# Nanobody variants against an Actinomycetota DUF2867 domain-containing protein

Target, a DUF2867 domain-containing protein from Actinomycetota: MEQLSYIDEHVIRIDAPPSRVWDGLRHYVDGFLRSAEHNALGFLLGARPRAGFAIGGVDPEMQLTLTGQHRFSRYELVFELAEARDGGTQLRAQTYADFPGLRGRIYRALVIGTRGHVVATNHILHSVKRQIVGKH

Starting nanobody (VHH), numbered sequentially along the chain: DVQLVESGGGVVQPGGSLRLSCVASGYTISTASEGWYRQAPGKEREKVAHIFRSGVAAYADSAKGRFTISRDESKNTVYLQMNSLRPEDTAAYYCRAFIPSVDSAYWGQGTLVTVSS

This is the structural model for those sequences.
């Protein structure tokens, strides 16, 4: 099995049912992927797809998987939605990746070692939360 | 080809226990998420328990505290431990897997659970 390595996960709670969190997540991701198609950084990294991610798997209201690769890394970003004990939704983002070769290891140090992926992942999670709250 | 085969159903008295098994083939359960659903006669199919790729489990209110979902990756098998069974738990129980790499859900054929005296 050619499974990517687990990197980490982050979770937030959103005070909305899974259906609303799902709609917000899908809206955010669709907008992000659209705007990222024109990102020069993705082009320079040789991203496939050009937006950096493609939607890999959709289990409505349960799980959304984004996949991608570029010159230095292959990666997955997995969003899982679970009903929280208090009636809200836990939105969990898991990162899986590998970094082949010496160039990949250097890139890993620059992105993972500096905690850049943590900031980016938390930004996504909080952006989804704001989008859901801001709509109502 | 992906297959899910349930077993472990049967007839038990109220208060009894059963362990359902769902043997997966054609994919590795650690790369996917799995769940147990049930359908009683004349009712809609409902989610009972779900285990995410992360290993986090979620349960329907009717199952909380009585049912436990788990995986054994060495046997590529998903379990549902059902305790303190009640007559209203009587249903056909189905295993479901969602496999992101093929963006598809798969179902088992079901195993019948009957809780009666």
């Amino acid at each position: 099995m050619e499974q990517l390595s687990y990197i980490d996960e982050h979770v937030i709670r959103i005070d909305a049912p899974p259906s609303r969190v799902w709609d917000g997540l899908r809206h955010y991701v669709d907008g992000f992927l659209r705007s990222a198609e024109h990102n020069a950084l993705g082009f320079l990294l040789g991203a496939r797809p050009r937006a950096g991610f493609a939607i890999g798997g959709v289990d409505p209201e349960m799980q959304l998987t984004l996949t991608g690769q570029h010159r230095f890394s292959r990666y997955e970003l997995v969003f899982e939605l679970a009903e929280a004990r208090d009636g809200g939704t836990q939105l969990r983002a898991q990162t899986y990746a590998d970094f082949p070769g010496l160039r990949g290891r250097i890139y890993r140090a620059l992105v993972i070692g500096t905690r850049g992926h943590v900031v980016a992942t938390n930004h996504i999670l909080h952006s989804v939360k704001r989008q859901i709250v801001g709509k109502h | 080809d992906v297959q899910l085969v349930e077993s472990g159903g049967g007839v038990v008295q109220p208060g009894g226990s059963l362990r359902l098994s769902c043997v997966a083939s054609g994919y590795t359960i650690s790369t996917a998420s799995e769940g147990w659903y049930r359908q009683a006669p004349g009712k809609e199919r409902e989610k009972v328990a779900h285990i995410f790729r992360s290993g986090v489990a979620a349960y329907a209110d009717s199952a909380k505290g009585r049912f436990t979902i788990s995986r054994d990756e060495s046997k590529n098998t998903v379990y549902l431990q059902m305790n303190s069974l009640r007559p209203e738990d009587t249903a056909a129980y189905y295993c479901r897997a969602f496999i992101p790499s093929v963006d598809s859900a798969y179902w088992g054929q079901g195993t019948l659970v009957t809780v009666s005296s």

All structures and binding effects described here come from computation, not from measurement.

## CDR2 and CDR3 against the target's strands

The first variant combines A58M in CDR2 with D103S in CDR3. Binder Ala58 has no consistent target contact, while Asp103 rests on target Gly57 and hydrogen-bonds to the backbone of Val58. In the predictions, the change seems to help. Met58 reaches target Ala82 and Glu83, and Ser103 keeps the backbone bond while giving up Gly57. Added packing or the removal of a negative charge near target Asp59 could be responsible. Both mutations enter the template, the best design so far, on which each new variant is built.

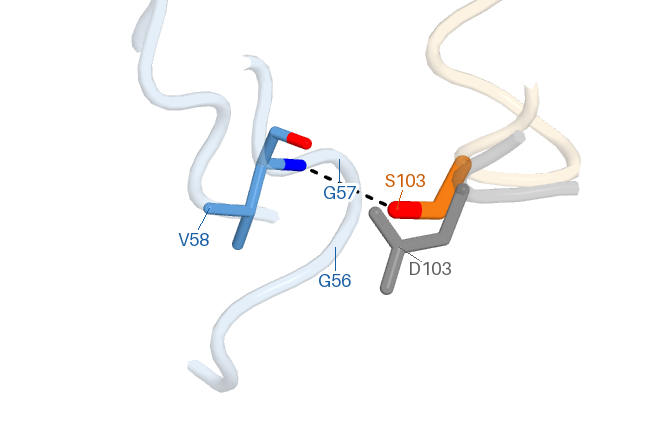
D103S beside target Gly56, Gly57 and Val58, with the old side chain in gray, the new one in orange and target residues in blue. Only one of the repeated predictions is pictured each time, with dashes for its possible hydrogen bonds; the text follows the consensus of the predictions, so the two can differ.

The next variant carries S54T in CDR2 and S101Y in CDR3. Binder Ser54 hydrogen-bonds to target Glu80, including through the backbone, and Ser101 only grazes target Met1. This variant is predicted to bind less avidly than the template. Thr54 loses the Glu80 bonds and merely brushes target Gln94 and Tyr96, while Tyr101 gains no firmer hold on Met1. Losing hydrogen bonds with little in exchange is a plausible cause, although the tyrosine may contribute.

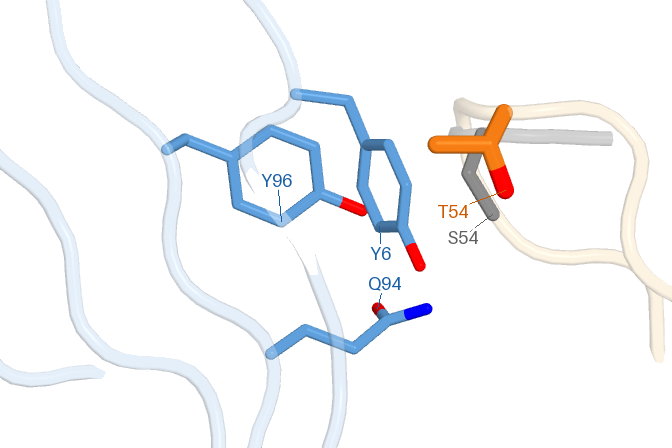
S54T with target Tyr6, Gln94 and Tyr96, the old binder superimposed on the new pose.

S33L in CDR1 is paired with R53L in CDR2. Binder Ser33 makes glancing contact with target Gln63, whereas Arg53 forms a salt bridge with target Glu76 and both hydrogen-bonds to and lies against target Tyr96. Predicted binding moves sharply downward, and no reliable bound arrangement emerges. Leucine cannot form a salt bridge, and both mutations bring nonpolar groups to polar partners, so either could be costly.

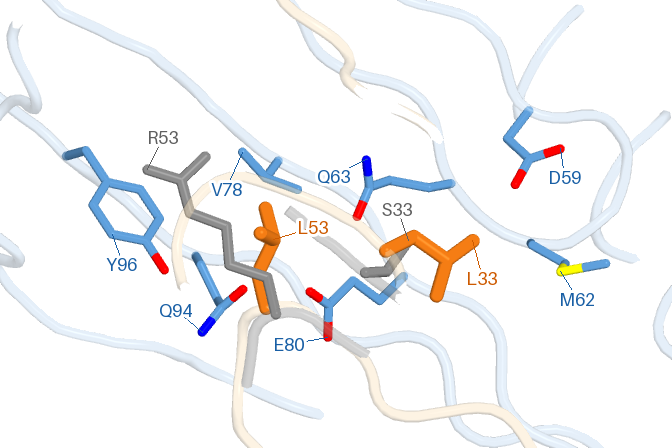
R53L and S33L with target Asp59, Met62, Gln63, Val78, Glu80, Gln94 and Tyr96.

F52L and R53K alter adjacent CDR2 residues. Binder Phe52 lies across target Met62, Glu80, Leu81 and Ala82, and Arg53 engages target Glu76 and Tyr96. The change seems to hurt modelled binding. Leu52 retains only Glu80, while Lys53 keeps the salt bridge and the Tyr96 packing but lacks the hydrogen bond to that tyrosine. Each replacement preserves the general character of its residue yet makes a thinner interface, which may explain the decline.

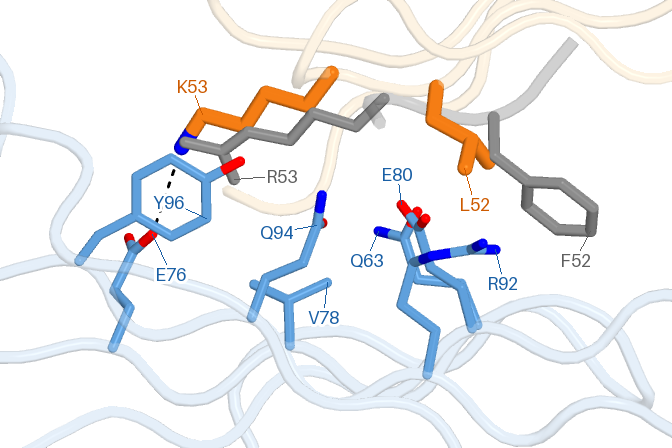
R53K and F52L with target Gln63, Glu76, Val78, Glu80, Arg92, Gln94 and Tyr96.

## The surface around target Asp59, Met62 and Gln63

S33H replaces the CDR1 serine that skims target Gln63. The variant is expected to bind about as well as the template. His33 hydrogen-bonds to and rests against both target Asp59 and Gln63, so the contacts alone do not explain the level result. The cost of stripping water from these polar groups may offset the new bonds. The mutation is not retained at this stage.

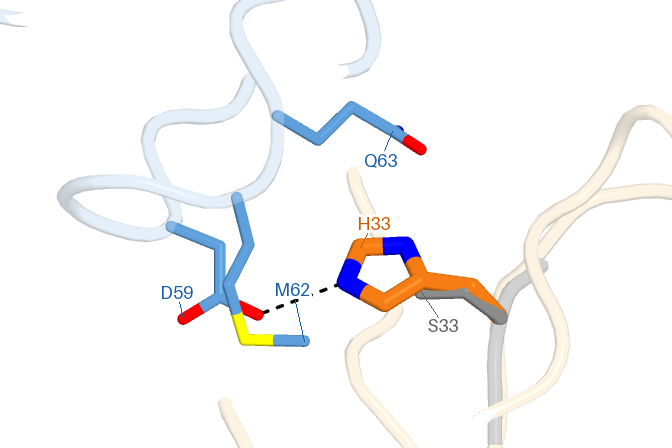
S33H with target Asp59, Met62 and Gln63.

S33N is combined with F98Y in CDR3. Binder Ser33 lies at the margin of target Gln63, and Phe98 covers the target strand at Gly57, Val58 and Asp59. The computed trend in binding is steeply downward, with no dependable pose. Both mutations add polar groups near the same stretch of the target, where they might be poorly satisfied, but this variant cannot separate their effects.

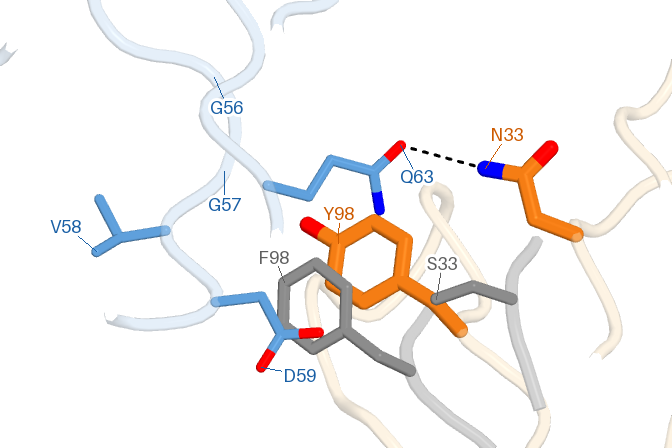
F98Y and S33N with target Gly56, Gly57, Val58, Asp59 and Gln63.

F52K changes only the CDR2 phenylalanine that spans target Met62 and Glu80 to Ala82. The change seems to hurt predicted binding severely, and the nanobody cannot be placed with confidence. Although lysine might appear suited to nearby target Glu80, this site probably needs a broad nonpolar face more than a complementary charge. That reading also fits the reduced packing of Leu52.

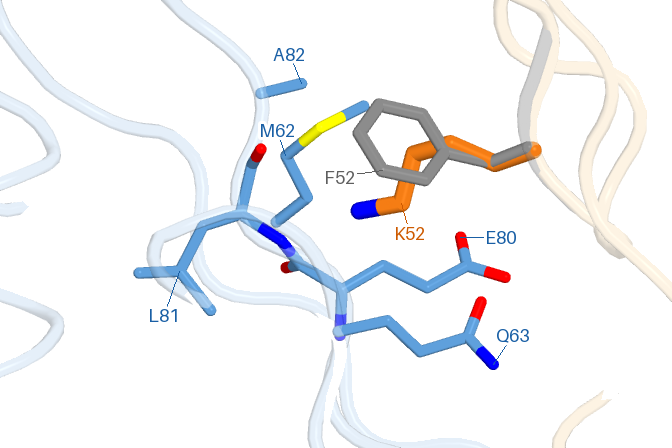
F52K with target Met62, Gln63, Glu80, Leu81 and Ala82, the variant superimposed on the earlier design's pose.

Another variant joins S54T to R96Y in CDR3. Binder Ser54 hydrogen-bonds to target Glu80, and binder Arg96 forms a salt bridge with target Asp59. The variant is predicted to bind far less avidly than the template, and its placement is uncertain. Tyrosine cannot supply the charge that pairs with Asp59, a likely penalty. However, S54T also appeared in an earlier unfavorable pair, so the loss cannot be assigned to R96Y alone.

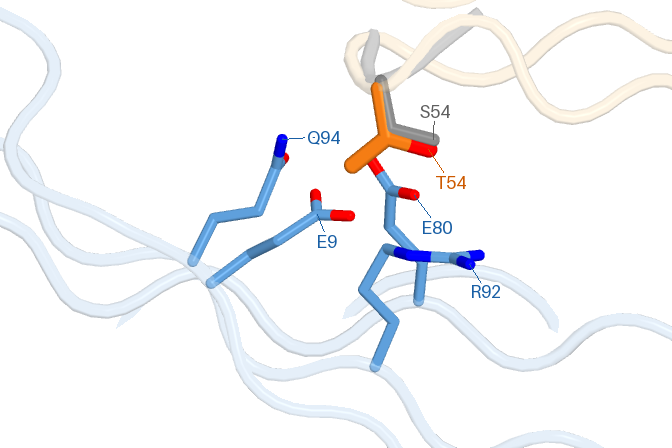
S54T with target Glu9, Glu80, Arg92 and Gln94, the variant superimposed on the earlier design's pose.

F98Y on its own adds a hydroxyl to the CDR3 ring that covers target Gly57 to Asp59. The direction of predicted binding is downward. Tyr98 keeps that packing and even gains a hydrogen bond to the backbone of target Val58, so the contacts offer no clear explanation. The hydroxyl may cost more to bury than its bond returns. The drop is smaller than with S33N and F98Y together, suggesting that Asn33 adds to the penalty in that pair.

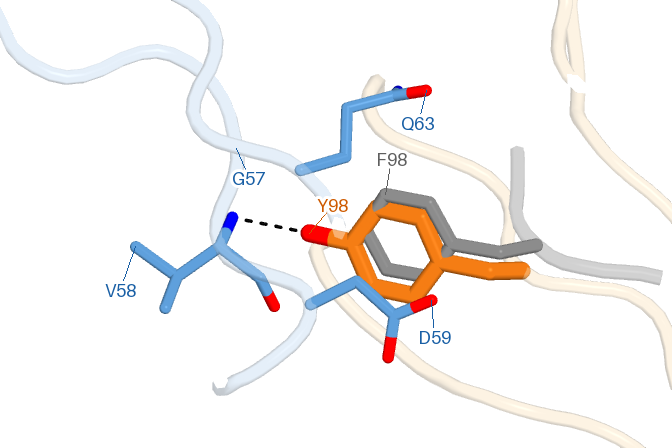
F98Y with target Gly57, Val58, Asp59 and Gln63.

S33E and S101A replace binder serines that make only marginal contact, with target Gln63 and Met1 respectively. The change seems to do great harm to computed binding, leaving no trustworthy pose. Glu33 would bring a negative charge close to target Asp59 and Glu80, which makes repulsion a reasonable inference. A contribution from Ala101 is not excluded.

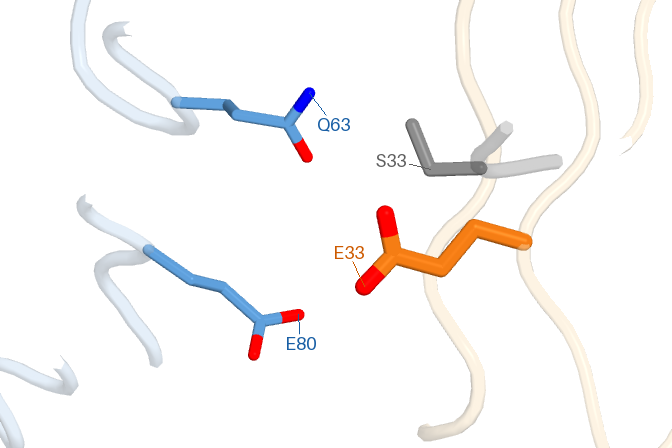
S33E with target Gln63 and Glu80.

T31S in CDR1 accompanies F98G in CDR3. In this template, binder Thr31 just reaches target Gln3, while Phe98 sits on target Gly57 to Asp59. The variant is expected to bind much less avidly than the template, and no convincing complex is obtained. Glycine removes the entire ring and may loosen CDR3, which probably matters more than the methyl group lost at position 31.

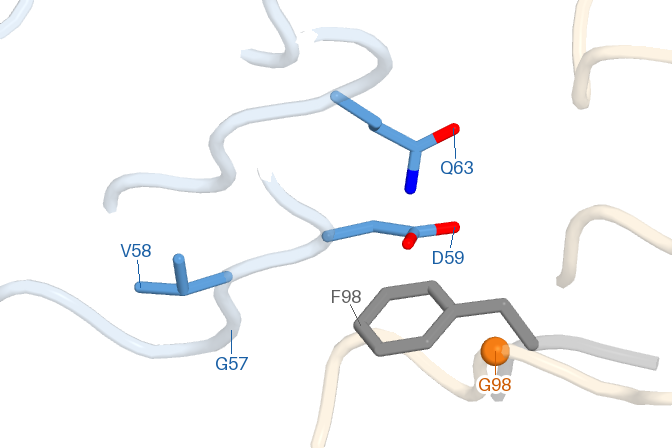
F98G with target Gly57, Val58, Asp59 and Gln63.

A32S and S33H change neighboring CDR1 residues. Binder Ala32 has no persistent target contact, and Ser33 only brushes target Gln63. Predicted binding moves upward. His33 again hydrogen-bonds and packs with target Asp59 and Gln63, while Ser32 makes no stable contact. Because S33H alone was neutral, the gain appears to depend on Ser32, by itself or together with the histidine. The contacts do not show how, although an effect on loop shape is possible. Both mutations join the template.

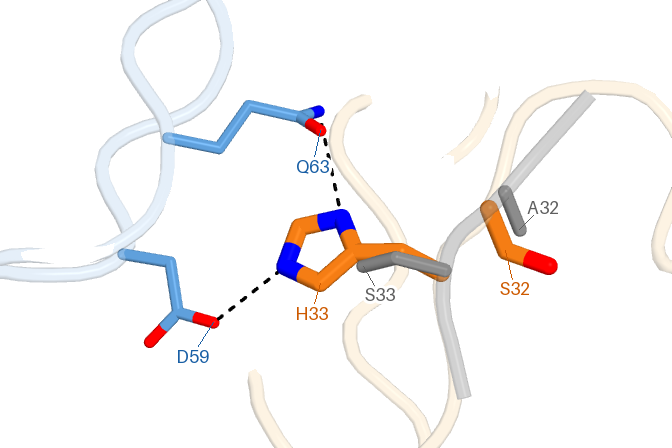
S33H and A32S with target Asp59 and Gln63.

## The target Glu76–Tyr96 patch and its flanks

R53I in CDR2 is paired with S103N in CDR3. Binder Arg53 forms its salt bridge with target Glu76 and leans on target Tyr96, and Ser103 hydrogen-bonds to the backbone of target Val58. The change seems to hurt predicted binding badly, with no well-defined pose. Like leucine, isoleucine leaves Glu76 without its charged partner. That is the likelier cause, though the larger Asn103 could also disturb the backbone bond.

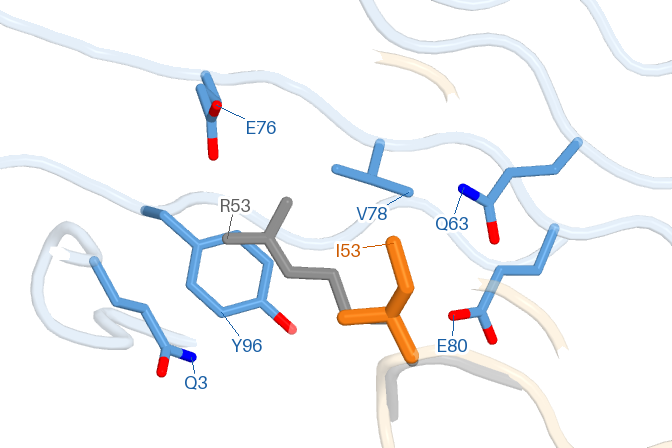
R53I with target Gln3, Gln63, Glu76, Val78, Glu80 and Tyr96, the variant superimposed on the earlier design's pose.

F52P and F98W replace the binder phenylalanines that rest on target Met62 and Glu80 to Ala82, and on Gly57 to Asp59, respectively. The variant is predicted to bind far less avidly than the template, and its position on the target is unresolved. Proline removes an aromatic face and constrains the CDR2 backbone, while tryptophan may be too large for the CDR3 site. Either could account for the result.

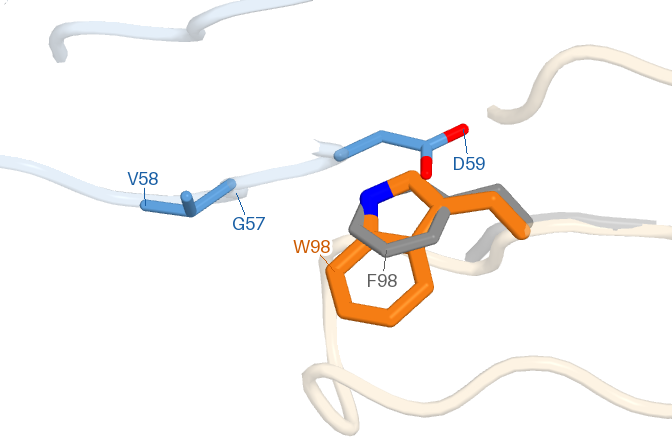
F98W with target Gly57, Val58 and Asp59, the variant superimposed on the earlier design's pose.

R53K is now made alone, at the CDR2 arginine that contacts target Glu76 and Tyr96. The computed effect on binding points downward. Lys53 retains both the salt bridge and the packing, but elsewhere binder framework residue Lys47 loses contact with target Met62. Positive charge alone therefore appears insufficient. Arginine's longer reach and flat guanidinium group may hold the nanobody in a better orientation.

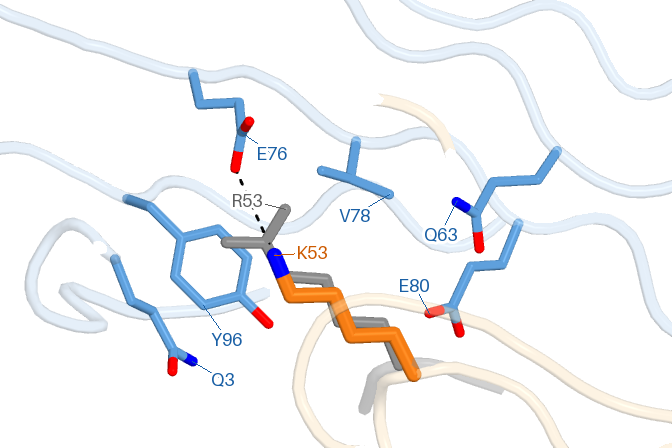
R53K with target Gln3, Gln63, Glu76, Val78, Glu80 and Tyr96.

S54R replaces the CDR2 serine that hydrogen-bonds to target Glu80. The change seems to help predicted binding. Arg54 gives up those bonds and instead lies against target Tyr6, Gln94 and Tyr96, while binder Phe52 slips away from target Ala82. The long side chain presumably gains enough packing on this tyrosine-rich surface to outweigh the losses, whereas the short Thr54 could hardly reach it. S54R is added to the template.

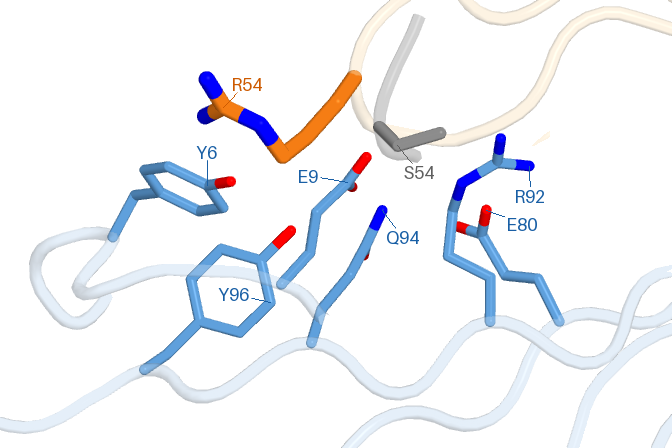
S54R with target Tyr6, Glu9, Glu80, Arg92, Gln94 and Tyr96.

T31L alters the CDR1 threonine, which in the current template rests against target Gln3. The variant is expected to bind about as well as the template. Leu31 contacts the same glutamine and finds no additional partner. This loop near the target's N terminus seems to offer little reward for extra nonpolar bulk, and Thr31 stays.

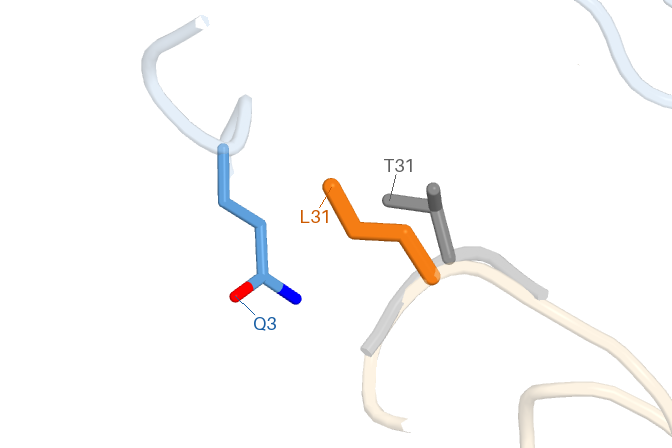
T31L with target Gln3.

R53Y puts an aromatic ring in place of the CDR2 arginine that engages target Glu76 and Tyr96. Predicted binding turns sharply downward. Tyr53 still packs against target Tyr96, but the salt bridge disappears and binder Thr31 loses target Gln3. Alongside the milder decline with lysine, this suggests that the charge is the main requirement here and that arginine's shape adds to it.

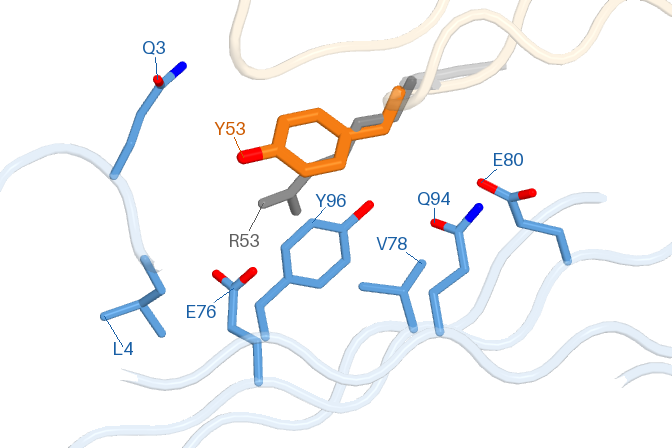
R53Y with target Gln3, Leu4, Glu76, Val78, Glu80, Gln94 and Tyr96.

## The resulting design and the target's preferences

The best design overall carries A32S, S33H, S54R, A58M and D103S. It is predicted to bind far better than the starting nanobody, although its modelled interface has only moderate confidence.

Final sequence: DVQLVESGGGVVQPGGSLRLSCVASGYTISTSHEGWYRQAPGKEREKVAHIFRRGVAMYADSAKGRFTISRDESKNTVYLQMNSLRPEDTAAYYCRAFIPSVSSAYWGQGTLVTVSS

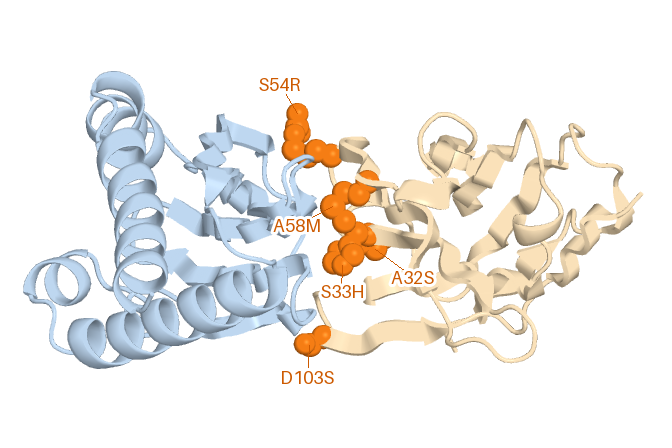
The whole final complex, with the target in pale blue, the binder in pale orange and side chains that differ from the start as orange spheres.

The predictions favor a binder that spreads aromatic and positively charged side chains across the target's strands. In CDR2, Arg53 pairs with target Glu76 and rests on Tyr96, while the long Arg54 reaches target Tyr6, Gln94 and Tyr96. Phenylalanine is preferred at binder position 52, over target Glu80, and at position 98, over target Gly57 to Asp59. Binder Arg96 supplies a salt bridge to Asp59, although its importance is never tested in isolation.

Around this core, the predictions favor two pairs of binder residues. One is His33, bonding to target Asp59 and Gln63, together with Ser32. The other is Met58, on target Ala82, together with the small, neutral Ser103 at the backbone of target Val58. Binder Lys47 and His50 rest on target Met62 and remain untested, and position 31 accepts threonine or leucine.

The computed results argue against replacing binder Arg53, even with lysine and especially with an uncharged residue, and against a charge at position 52 or a hydroxyl on the ring at 98. With less certainty, because the evidence comes from paired mutations, they also disfavor shrinking either phenylalanine, placing threonine at 54, or putting leucine, asparagine or glutamate at 33.